The surface that this nanobody covered brings together a loop near the target's N-terminus, the face of a sheet bearing basic side chains, and a partly hydrophobic helix near the C-terminus. The target is a CRISPR-associated RAMP protein of the SSO1426 family, from Clostridia. Every structure and binding outcome I'll describe came from a computer model, and none was measured.

Target sequence: MFDKFENRYIVKGTIVALKPIHIGKGQESMDPTEVDSPVIKDENGRPLIPGSSLKGVLRSFVERVLSSGAFEGYRSCLIVNDEPCVNGDYVKKLKDKYDKDYKKIAEEIYERSCNVCRLFGSNNLAAKLTIKDLNSIDEKTFFDMRDGVGIDRDTGTAKDGKKYNYEITPSGTKFELYMTGDNLDDDDLELLKLCLNVLKNGQISVGGMTSRGLGTIKLIDEKIYKVDKSNLKEYVSNGLSEEMRWNDV

Starting nanobody: EVQLVESGGGLVQPGRSLTLSCAASGFTVSEYVMTWYRQAPGKQRELVAFIYYDVTYYADSVKGRFTISRDNAKNSIYLQMNSLRPEDTALYYCAALDLNLEDEDPENNYWGQGTQVTVSS

Folding the sequences together gives this model.
């Protein structure tokens, strides 16, 4: 399972903000010269989309699709019911049964895990899918401010608000997408394709205030590579190449 | 701090064996493609072998004679070199390579200083 190398899928592309984005730092500023709710930024002052934020919205989307029954034969634990597919009592039972056979315990956890947990991970299972923080490609970003009143204006123009203002990353801002999937099986690949399609169709929103029309993003210019045993030597020697492109998406 | 320290090189007669060791600190060998390279005087550096999870690779010139292995508990890799030939004479390098070659930090690939292997009568 995770003690073997079967494949690595590498997804690169550009995420474009279709709507302004607000991903807050989690704490309001106490500095009277700073906005009340600033956006999260990298060390160079550029906006970023945390990889965990994107991964979380993609996970929630896949959970909703699988719960709708649209993908026959796929399982999703309903985390909404606080009943994960693998709980502490089950893990304890496995440890009692298999003692220190950690490989067997891990295999049983994986087998019991739903398709969502197998791809995205859980408290008891490492994720196959990894999404790096998405840094802005743009050299400069002109952040805008909006007040907490008179919302849902996507103007890109700052308004001197009344009592509470928040910073936005303007629409059109571009971010670098870098995702990897390790040891994906056919079921994992179907879910990955689903995620990529919803991103390409501009149907995913990140960050706060999505009820106000913020946060919609779109994937463009995606390239997908597959590294497996047949090309691993070339990859180690020369890096990614066009022969490694995976066109079955 | 990240370090790769090779050992086990030396002067040996043709047909004999050596075992090279590479001890890693500052990172976990199981997360990288662990690799042996060699460079003979006046020649380009060449890939000798690598190990990544359950996958091993050997250059044609050493296949059947050399064996790479990894000990995760000791955070080390080894190169068992049997039936050594004069053309195996080279400086042998251990390296840790990140599969993400569009790595945002080119220093995520790590190299050792090398250990000399000389095969002569």
């Amino acid at each position: 399972m995770f003690d073997k190398f079967e494949n690595r899928y590498i997804v690169k592309g550009t995420i474009v903000a279709l709507k302004p984005i607000h991903i807050g730092k989690g704490q309001e500023s106490m500095d009277p010269t700073e906005v009340d709710s600033p956006v999260i930024k990298d060390e160079n002052g550029r906006p970023l989309i945390p990889g965990s934020s994107l991964k979380g919205v993609l996970r929630s989307f896949v959970e909703r699709v699988l719960s709708s029954g649209a993908f026959e034969g796929y399982r999703s634990c309903l985390i909404v019911n606080d009943e994960p597919c693998v709980n502490g009592d089950y893990v304890k039972k496995l440890k009692d049964k298999y003692d220190k056979d950690y490989k067997k315990i891990a295999e049983e956890i994986y087998e019991r895990s739903c398709n969502v947990c197998r791809l995205f991970g859980s408290n008891n299972l490492a994720a196959k899918l990894t999404i790096k923080d998405l840094n802005s490609i743009d050299e400069k970003t002109f952040f805008d401010m909006r007040d907490g009143v008179g919302i849902d204006r996507d103007t890109g123009t700052a308004k001197d608000g009344k009592k509470y203002n928040y910073e936005i990353t303007p629409s059109g801002t571009k971010f670098e997408l870098y995702m990897t999937g390790d040891n994906l099986d056919d079921d994992d690949l179907e879910l990955l394709k689903l995620c990529l399609n919803v991103l390409k169709n501009g149907q995913i929103s990140v960050g706060g205030m999505t009820s106000r029309g913020l946060g919609t993003i779109k994937l463009i210019d995606e390239k997908i590579y597959k590294v497996d045993k047949s090309n691993l030597k070339e990859y180690v020697s020369n890096g990614l190449s066009e022969e490694m492109r995976w066109n079955d998406v | 701090e990240v370090q790769l320290v090779e050992s086990g090189g030396g002067l040996v007669q043709p047909g004999r064996s050596l075992t090279l060791s590479c001890a890693a600190s500052g990172f976990t060998v199981s997360e990288y493609v662990m690799t042996w390279y060699r460079q003979a005087p006046g020649k380009q550096r060449e890939l000798v072998a690598f190990i990544y999870y359950d996958v091993t690779y050997y250059a044609d010139s050493v296949k059947g004679r050399f064996t790479i292995s990894r000990d995760n508990a000791k955070n080390s890799i080894y190169l068992q070199m049997n039936s050594l030939r004069p053309e195996d004479t080279a400086l042998y390098y251990c390296a840790a390579l990140d599969l993400n070659l569009e790595d945002e930090d080119p220093e995520n690939n790590y190299w050792g200083q090398g250990t000399q292997v000389t095969v002569s009568s």

I number residues sequentially along each chain, not by an antibody scheme. At the start, the binder's CDR2 lay across target Asp3, Lys4 and Phe5. Binder Val33, Phe50, Tyr57 and Leu97 covered the helix, while CDR3 reached target Arg8 and Lys12 on the sheet. Each round altered the best design so far, which I'll call the reference.

## Round 1: L99V

The model's output for L99V was essentially unaltered binding. In CDR3, Leu99 had rested against target Arg8 and Tyr235. The shorter valine kept the Arg8 contact and a backbone hydrogen bond to Tyr235, but stopped packing against that tyrosine. New contacts may have compensated: binder Leu101 met target Val236, and binder Asp103 paired with target Lys132. The starting design remained the reference.

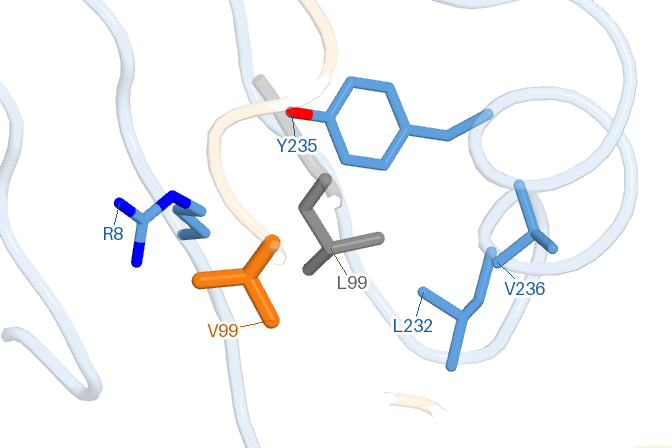
L99V, with the old side chain gray, the new one orange, and target Arg8, Leu232, Tyr235 and Val236 blue. Here and below, any dashes link polar atoms that lie close in one sampled model; a bond that most other predictions lack is treated as absent in the text.

## Round 2: Y53R

Against the reference, the Y53R variant won on predicted affinity. Like the tyrosine, this CDR2 arginine lay along target Asp3, Lys4 and Phe5, and it added a hydrogen bond to the Lys4 backbone. My inference is that this charged loop suits a more polar side chain. Arg53 was carried forward.

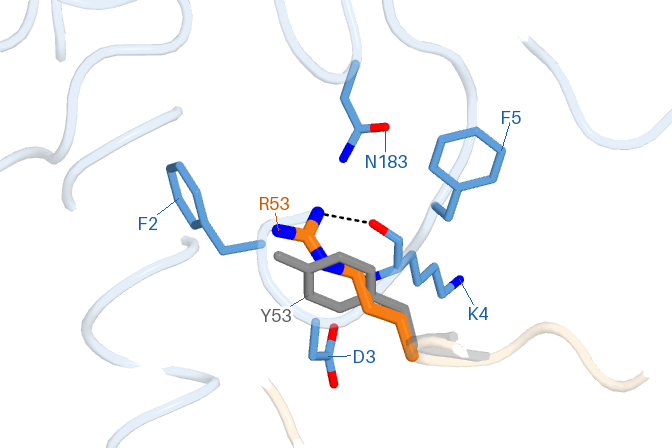
Y53R beside target Asp3, Lys4 and Phe5.

## Round 3: Y57R

Y57R, compared with the reference, was predicted to reduce affinity sharply. Tyr57 in CDR2 had leaned on Lys233 of the target helix, and with arginine there the model could not place the binder reliably. An aromatic ring is a good partner for lysine, whereas a second positive charge probably repels it. Tyr57 stayed.

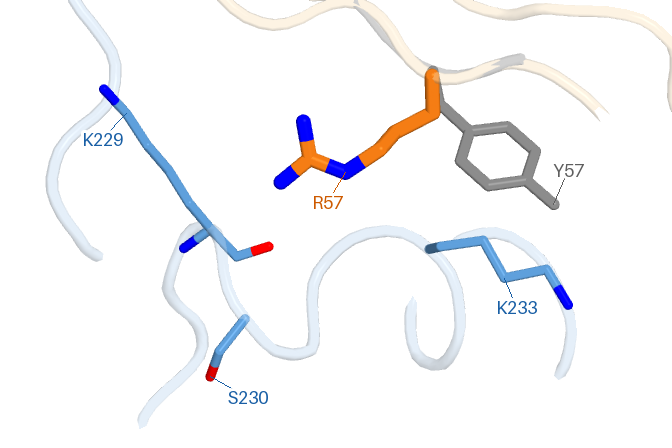
Y57R laid onto the earlier design's pose, near target Lys229, Ser230 and Lys233.

## Round 4: L99V with Arg53

The L99V form, now alongside Arg53, performed worse than the reference in the model. Binder Leu99 had touched target Tyr235 and made a backbone hydrogen bond to target Arg8, but valine held no lasting contact. The binder shifted, losing the bond from its Arg53 to target Lys4 and the packing of its Phe50 and Leu97 on target Leu232 and Val236, respectively. So a change tolerated in one background was costly in another, and leucine stayed.

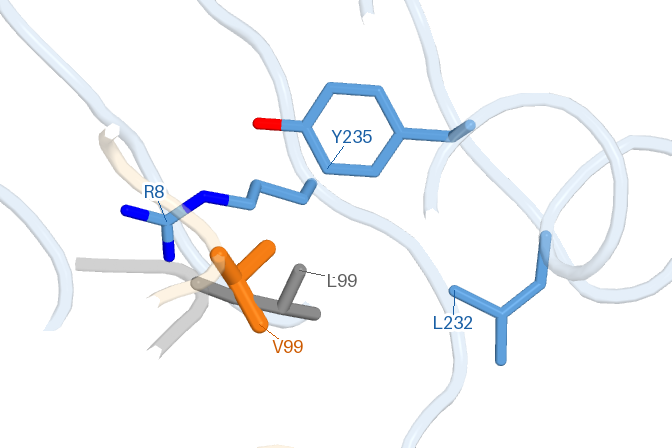
L99V near target Arg8, Leu232 and Tyr235.

## Round 5: Y52V

The way I read the prediction, Y52V was a loss for binding. Tyr52 in CDR2 had sat against target Phe5, while valine only grazed Phe5 and target Leu232. Valine is hydrophobic, but probably too short to stand in for a ring. The change was dropped.

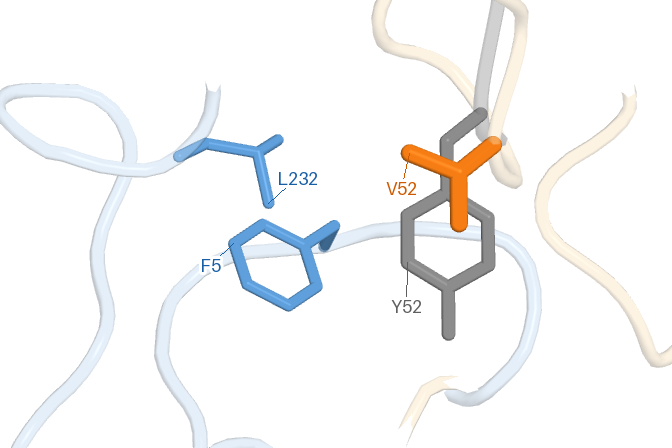
Y52V beside target Phe5 and Leu232.

## Round 6: Y52Q

For Y52Q, the model reported severely impaired binding. Where binder Tyr52 had met target Phe5, glutamine left no trustworthy pose to inspect. With both a small hydrophobe and a longer polar chain falling short, I infer that this spot prefers an aromatic ring. Tyr52 was kept.

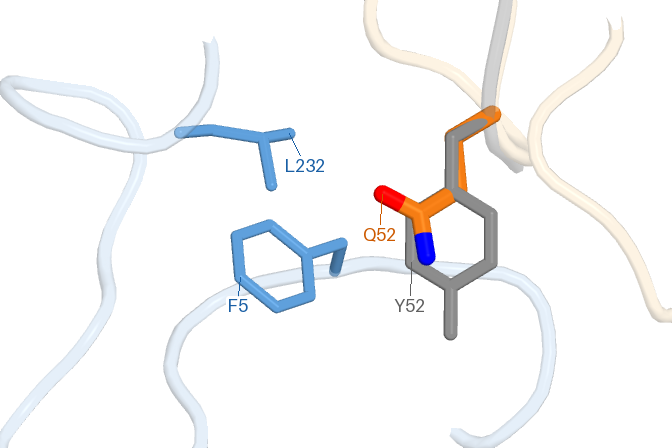
Y52Q laid onto the earlier design's pose, with target Phe5 and Leu232.

## Round 7: E104P

The E104P variant beat the reference on computed affinity. Glu104 in CDR3 had formed a salt bridge with target Lys12, whereas proline settled against target Tyr235 and Gly239. Binder Asp103 took over the bridge and also touched target Leu240, although binder Asn100 lost a hydrogen bond to target Arg8. Proline offers a nonpolar ring and restricts the backbone, and either property may have helped. This became the reference.

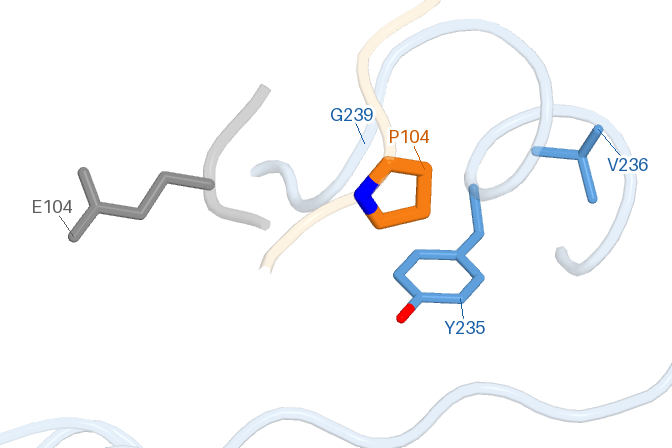
E104P, with the old binder laid onto the new pose, near target Tyr235, Val236 and Gly239.

## Round 8: P104D

P104D was predicted to weaken affinity greatly relative to the reference. Aspartate gave up the proline's contacts with target Tyr235 and Gly239 and found no stable partner, and binder Asp103 left target Leu240. Binder Asp54 gained a salt bridge to target Lys229 and binder Asn100 a hydrogen bond to target Arg8, but these apparently could not replace the packing. Pro104 stayed.

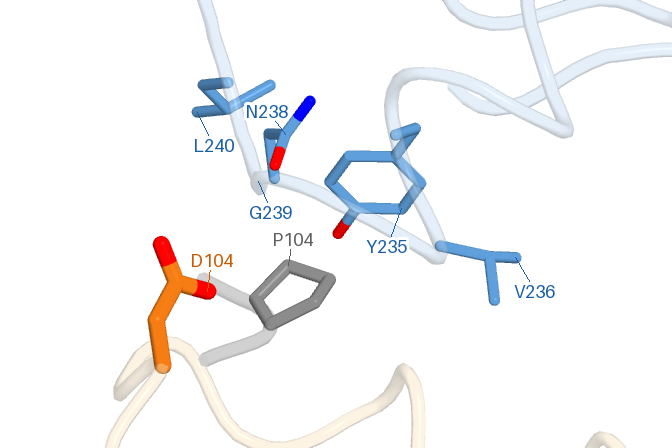
P104D near target Tyr235, Val236, Gly239 and Leu240.

## Round 9: L101W

In the model, the L101W form performed on a par with the reference. Leu101 in CDR3 had only brushed target Lys132 and Tyr178, while the larger tryptophan pressed against target Thr130 and Lys132. Among other shifts, binder Arg53 gained a salt bridge to target Asp182, and binder Leu97 left target Val236. Gains and losses may have cancelled, and leucine was retained.

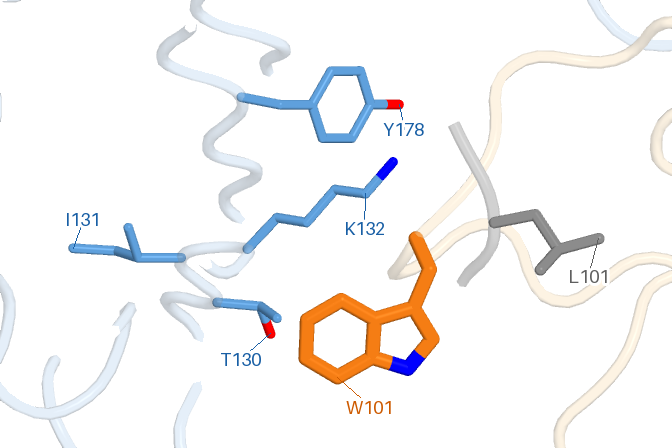
L101W beside target Thr130, Lys132 and Tyr178.

## Round 10: R53H

As I see it, R53H was a non-event for predicted binding. Histidine kept arginine's packing along target Asp3, Lys4 and Phe5, without the hydrogen bond to the Lys4 backbone. That suggests the bond was dispensable, and that another polar side chain can serve here. The reference kept Arg53.

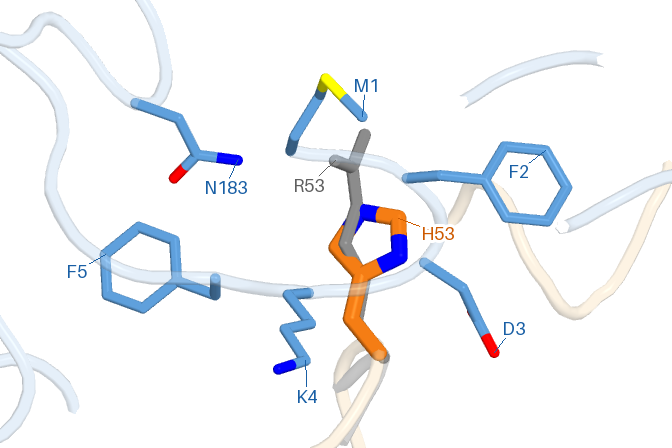
R53H beside target Asp3, Lys4, Phe5 and Asn183.

## Round 11: N100S

The computed result for N100S was binding much as before. Asn100 in CDR3 had made a backbone hydrogen bond to target Lys132, whereas serine merely skimmed target Arg8. Binder Glu102 also came away from target Tyr178. Neither lost contact seems to have mattered much in this background, and the reference stood.

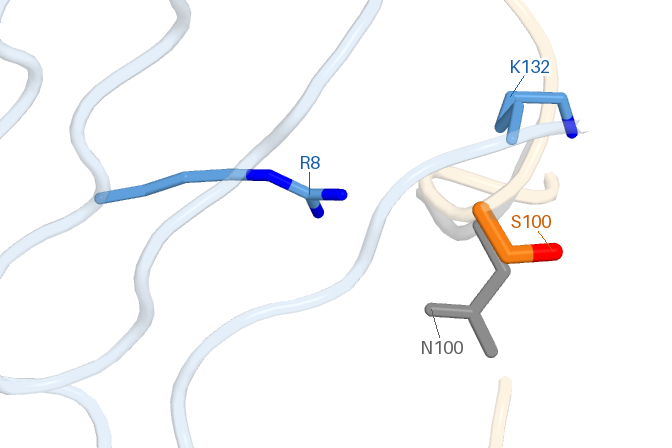
N100S with target Arg8 and Lys132.

## Round 12: D103Y

Against the reference, the D103Y variant lost on modelled affinity. Asp103 in CDR3 had paired with target Lys12 and rested on target Leu240. Tyrosine made no persistent contact, though binder Asn100 regained its hydrogen bond to target Arg8. The likely trouble was giving up the aspartate's interactions for so little in return. The change was set aside.

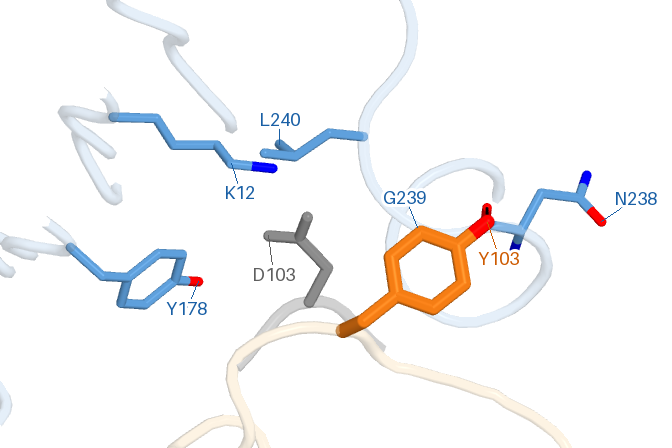
D103Y near target Lys12, Tyr178 and Leu240.

## Round 13: D103W

D103W, compared with the reference, was predicted to lower affinity. Tryptophan reached target Gly239, but lacked the aspartate's contacts with target Lys12 and Leu240. Perhaps a bulky, rigid ring cannot settle into this part of the surface. The reference was unchanged.

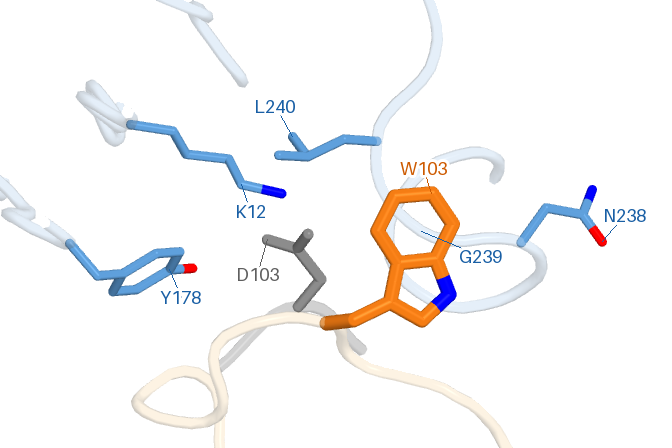
D103W near target Lys12, Gly239 and Leu240.

## Round 14: D103M

The D103M form performed better than the reference in the prediction. Methionine surrendered the salt bridge to target Lys12, but kept the Leu240 contact and added both packing and a backbone hydrogen bond with target Tyr178. A flexible nonpolar chain apparently fitted where the rings had not.

The effects spread. Binder Leu47, in the framework, met target Ser237, binder Tyr52 hydrogen-bonded to target Arg8, and binder Arg53 paired with target Asp182. Binder Glu102 no longer sat near the like charge of target Glu176, while binder Leu97 and Asn100 let go of target Val236 and Lys132, respectively. The gain may owe something to this wider adjustment. Met103 was carried forward.

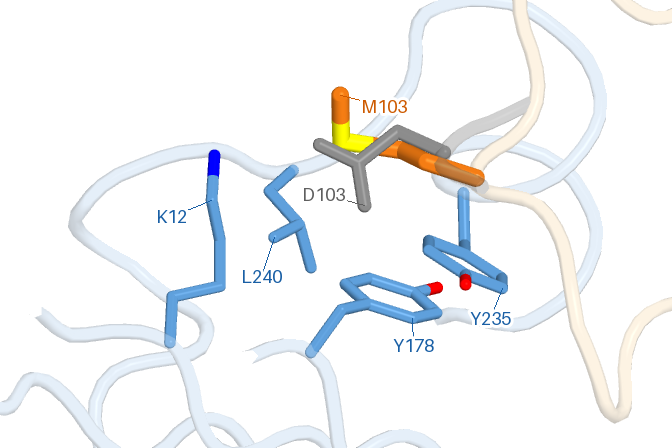
D103M among target Lys12, Tyr178, Tyr235 and Leu240.

## Round 15: D105G

I read D105G as a loss for predicted binding. Neither aspartate nor glycine at this CDR3 position touched the target consistently, so local contacts don't explain the result. Binder Asp54 did lose its salt bridge to target Lys229, and glycine may have loosened CDR3, but that is a guess. Asp105 stayed.

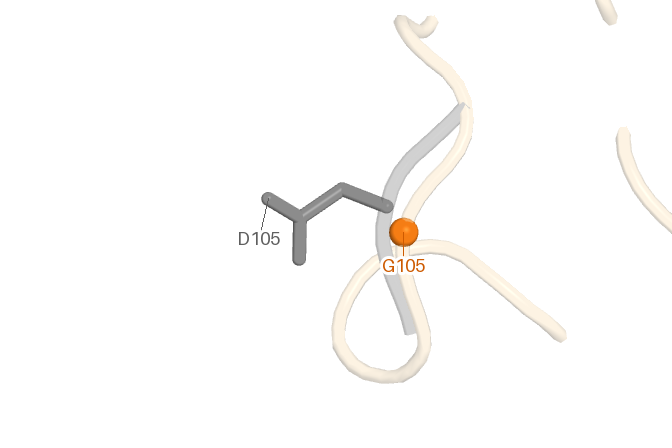
D105G, with no target residue close enough to be drawn.

## Round 16: R53W

The model's output for R53W was strongly impaired binding. Tryptophan still covered target Asp3, Lys4 and Phe5, and it removed a positive charge from beside target Arg8. But the hydrogen bond to target Lys4 and the salt bridge to target Asp182 disappeared. The binder moved, and its Leu47, Tyr52 and Asn100 lost their respective links to target Ser237, Arg8 and Thr130. Since histidine had been tolerated, albeit in an earlier background, I suspect tryptophan's bulk and low polarity. Arg53 was kept.

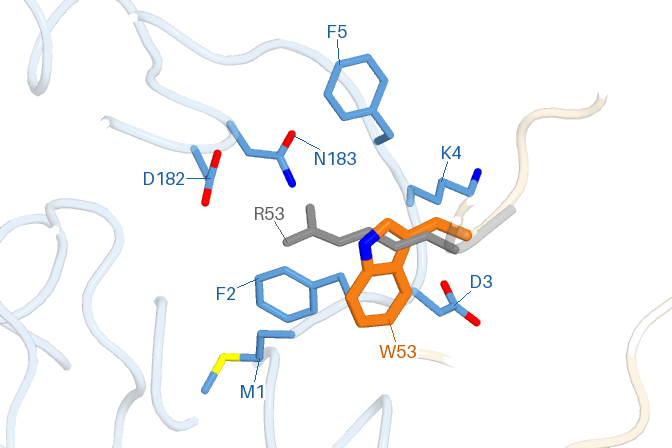
R53W beside target Asp3, Lys4, Phe5 and Asp182.

## Round 17: P104S

The P104S variant lost heavily to the reference on predicted affinity. Binder Pro104 had by now nestled against target Tyr235 and Val236, and serine found no lasting hold. Binder Leu47, Asn100 and Glu102 also lost their respective links to target Ser237, Thr180 and Lys132. That fits the idea that proline both supplied packing and shaped the loop. Pro104 remained.

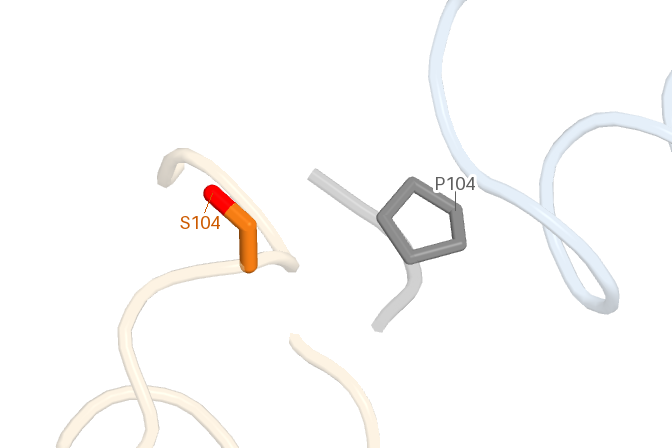
P104S, with the old binder laid onto the new pose and no target residue close enough to be drawn.

## What this target wants

The best design overall came from round 14 and carried Y53R, D103M and E104P. Its predicted binding was far better than the starting design's, and its interface was modelled with confidence.

Its sequence: EVQLVESGGGLVQPGRSLTLSCAASGFTVSEYVMTWYRQAPGKQRELVAFIYRDVTYYADSVKGRFTISRDNAKNSIYLQMNSLRPEDTALYYCAALDLNLEMPDPENNYWGQGTQVTVSS

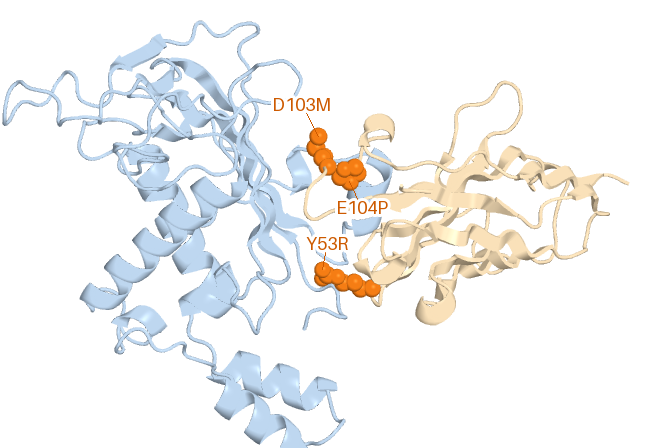
The whole final complex, with the target pale blue, the binder pale orange and the side chains that differ from the start as orange spheres.

So what should you take away? In the binder's CDR2, the predictions favor tyrosine at 52 against target Phe5 and at 57 against target Lys233. At 53 they favor a polar side chain along the target's N-terminal loop, with arginine and histidine about equal where they were compared. Binder Val33 and Phe50 covered the target helix, and binder Asp54 paired with target Lys229, though these positions were never varied.

In the binder's CDR3, the predictions favor nonpolar side chains of particular shapes: leucine at 99 against target Arg8 and Tyr235, flexible methionine at 103 against target Tyr178 and Leu240, and proline at 104 against target Tyr235 and Val236. Binder positions 100 and 101 each tolerated the one change tried.

On the binder, the predictions argue against valine or glutamine at 52, tryptophan at 53, arginine at 57, valine at 99 alongside Arg53, large rings at 103, acidic or small polar residues at 104, and glycine at 105. Despite the target's many basic residues, they favor well-fitted packing at 103 and 104 over a salt bridge from either position.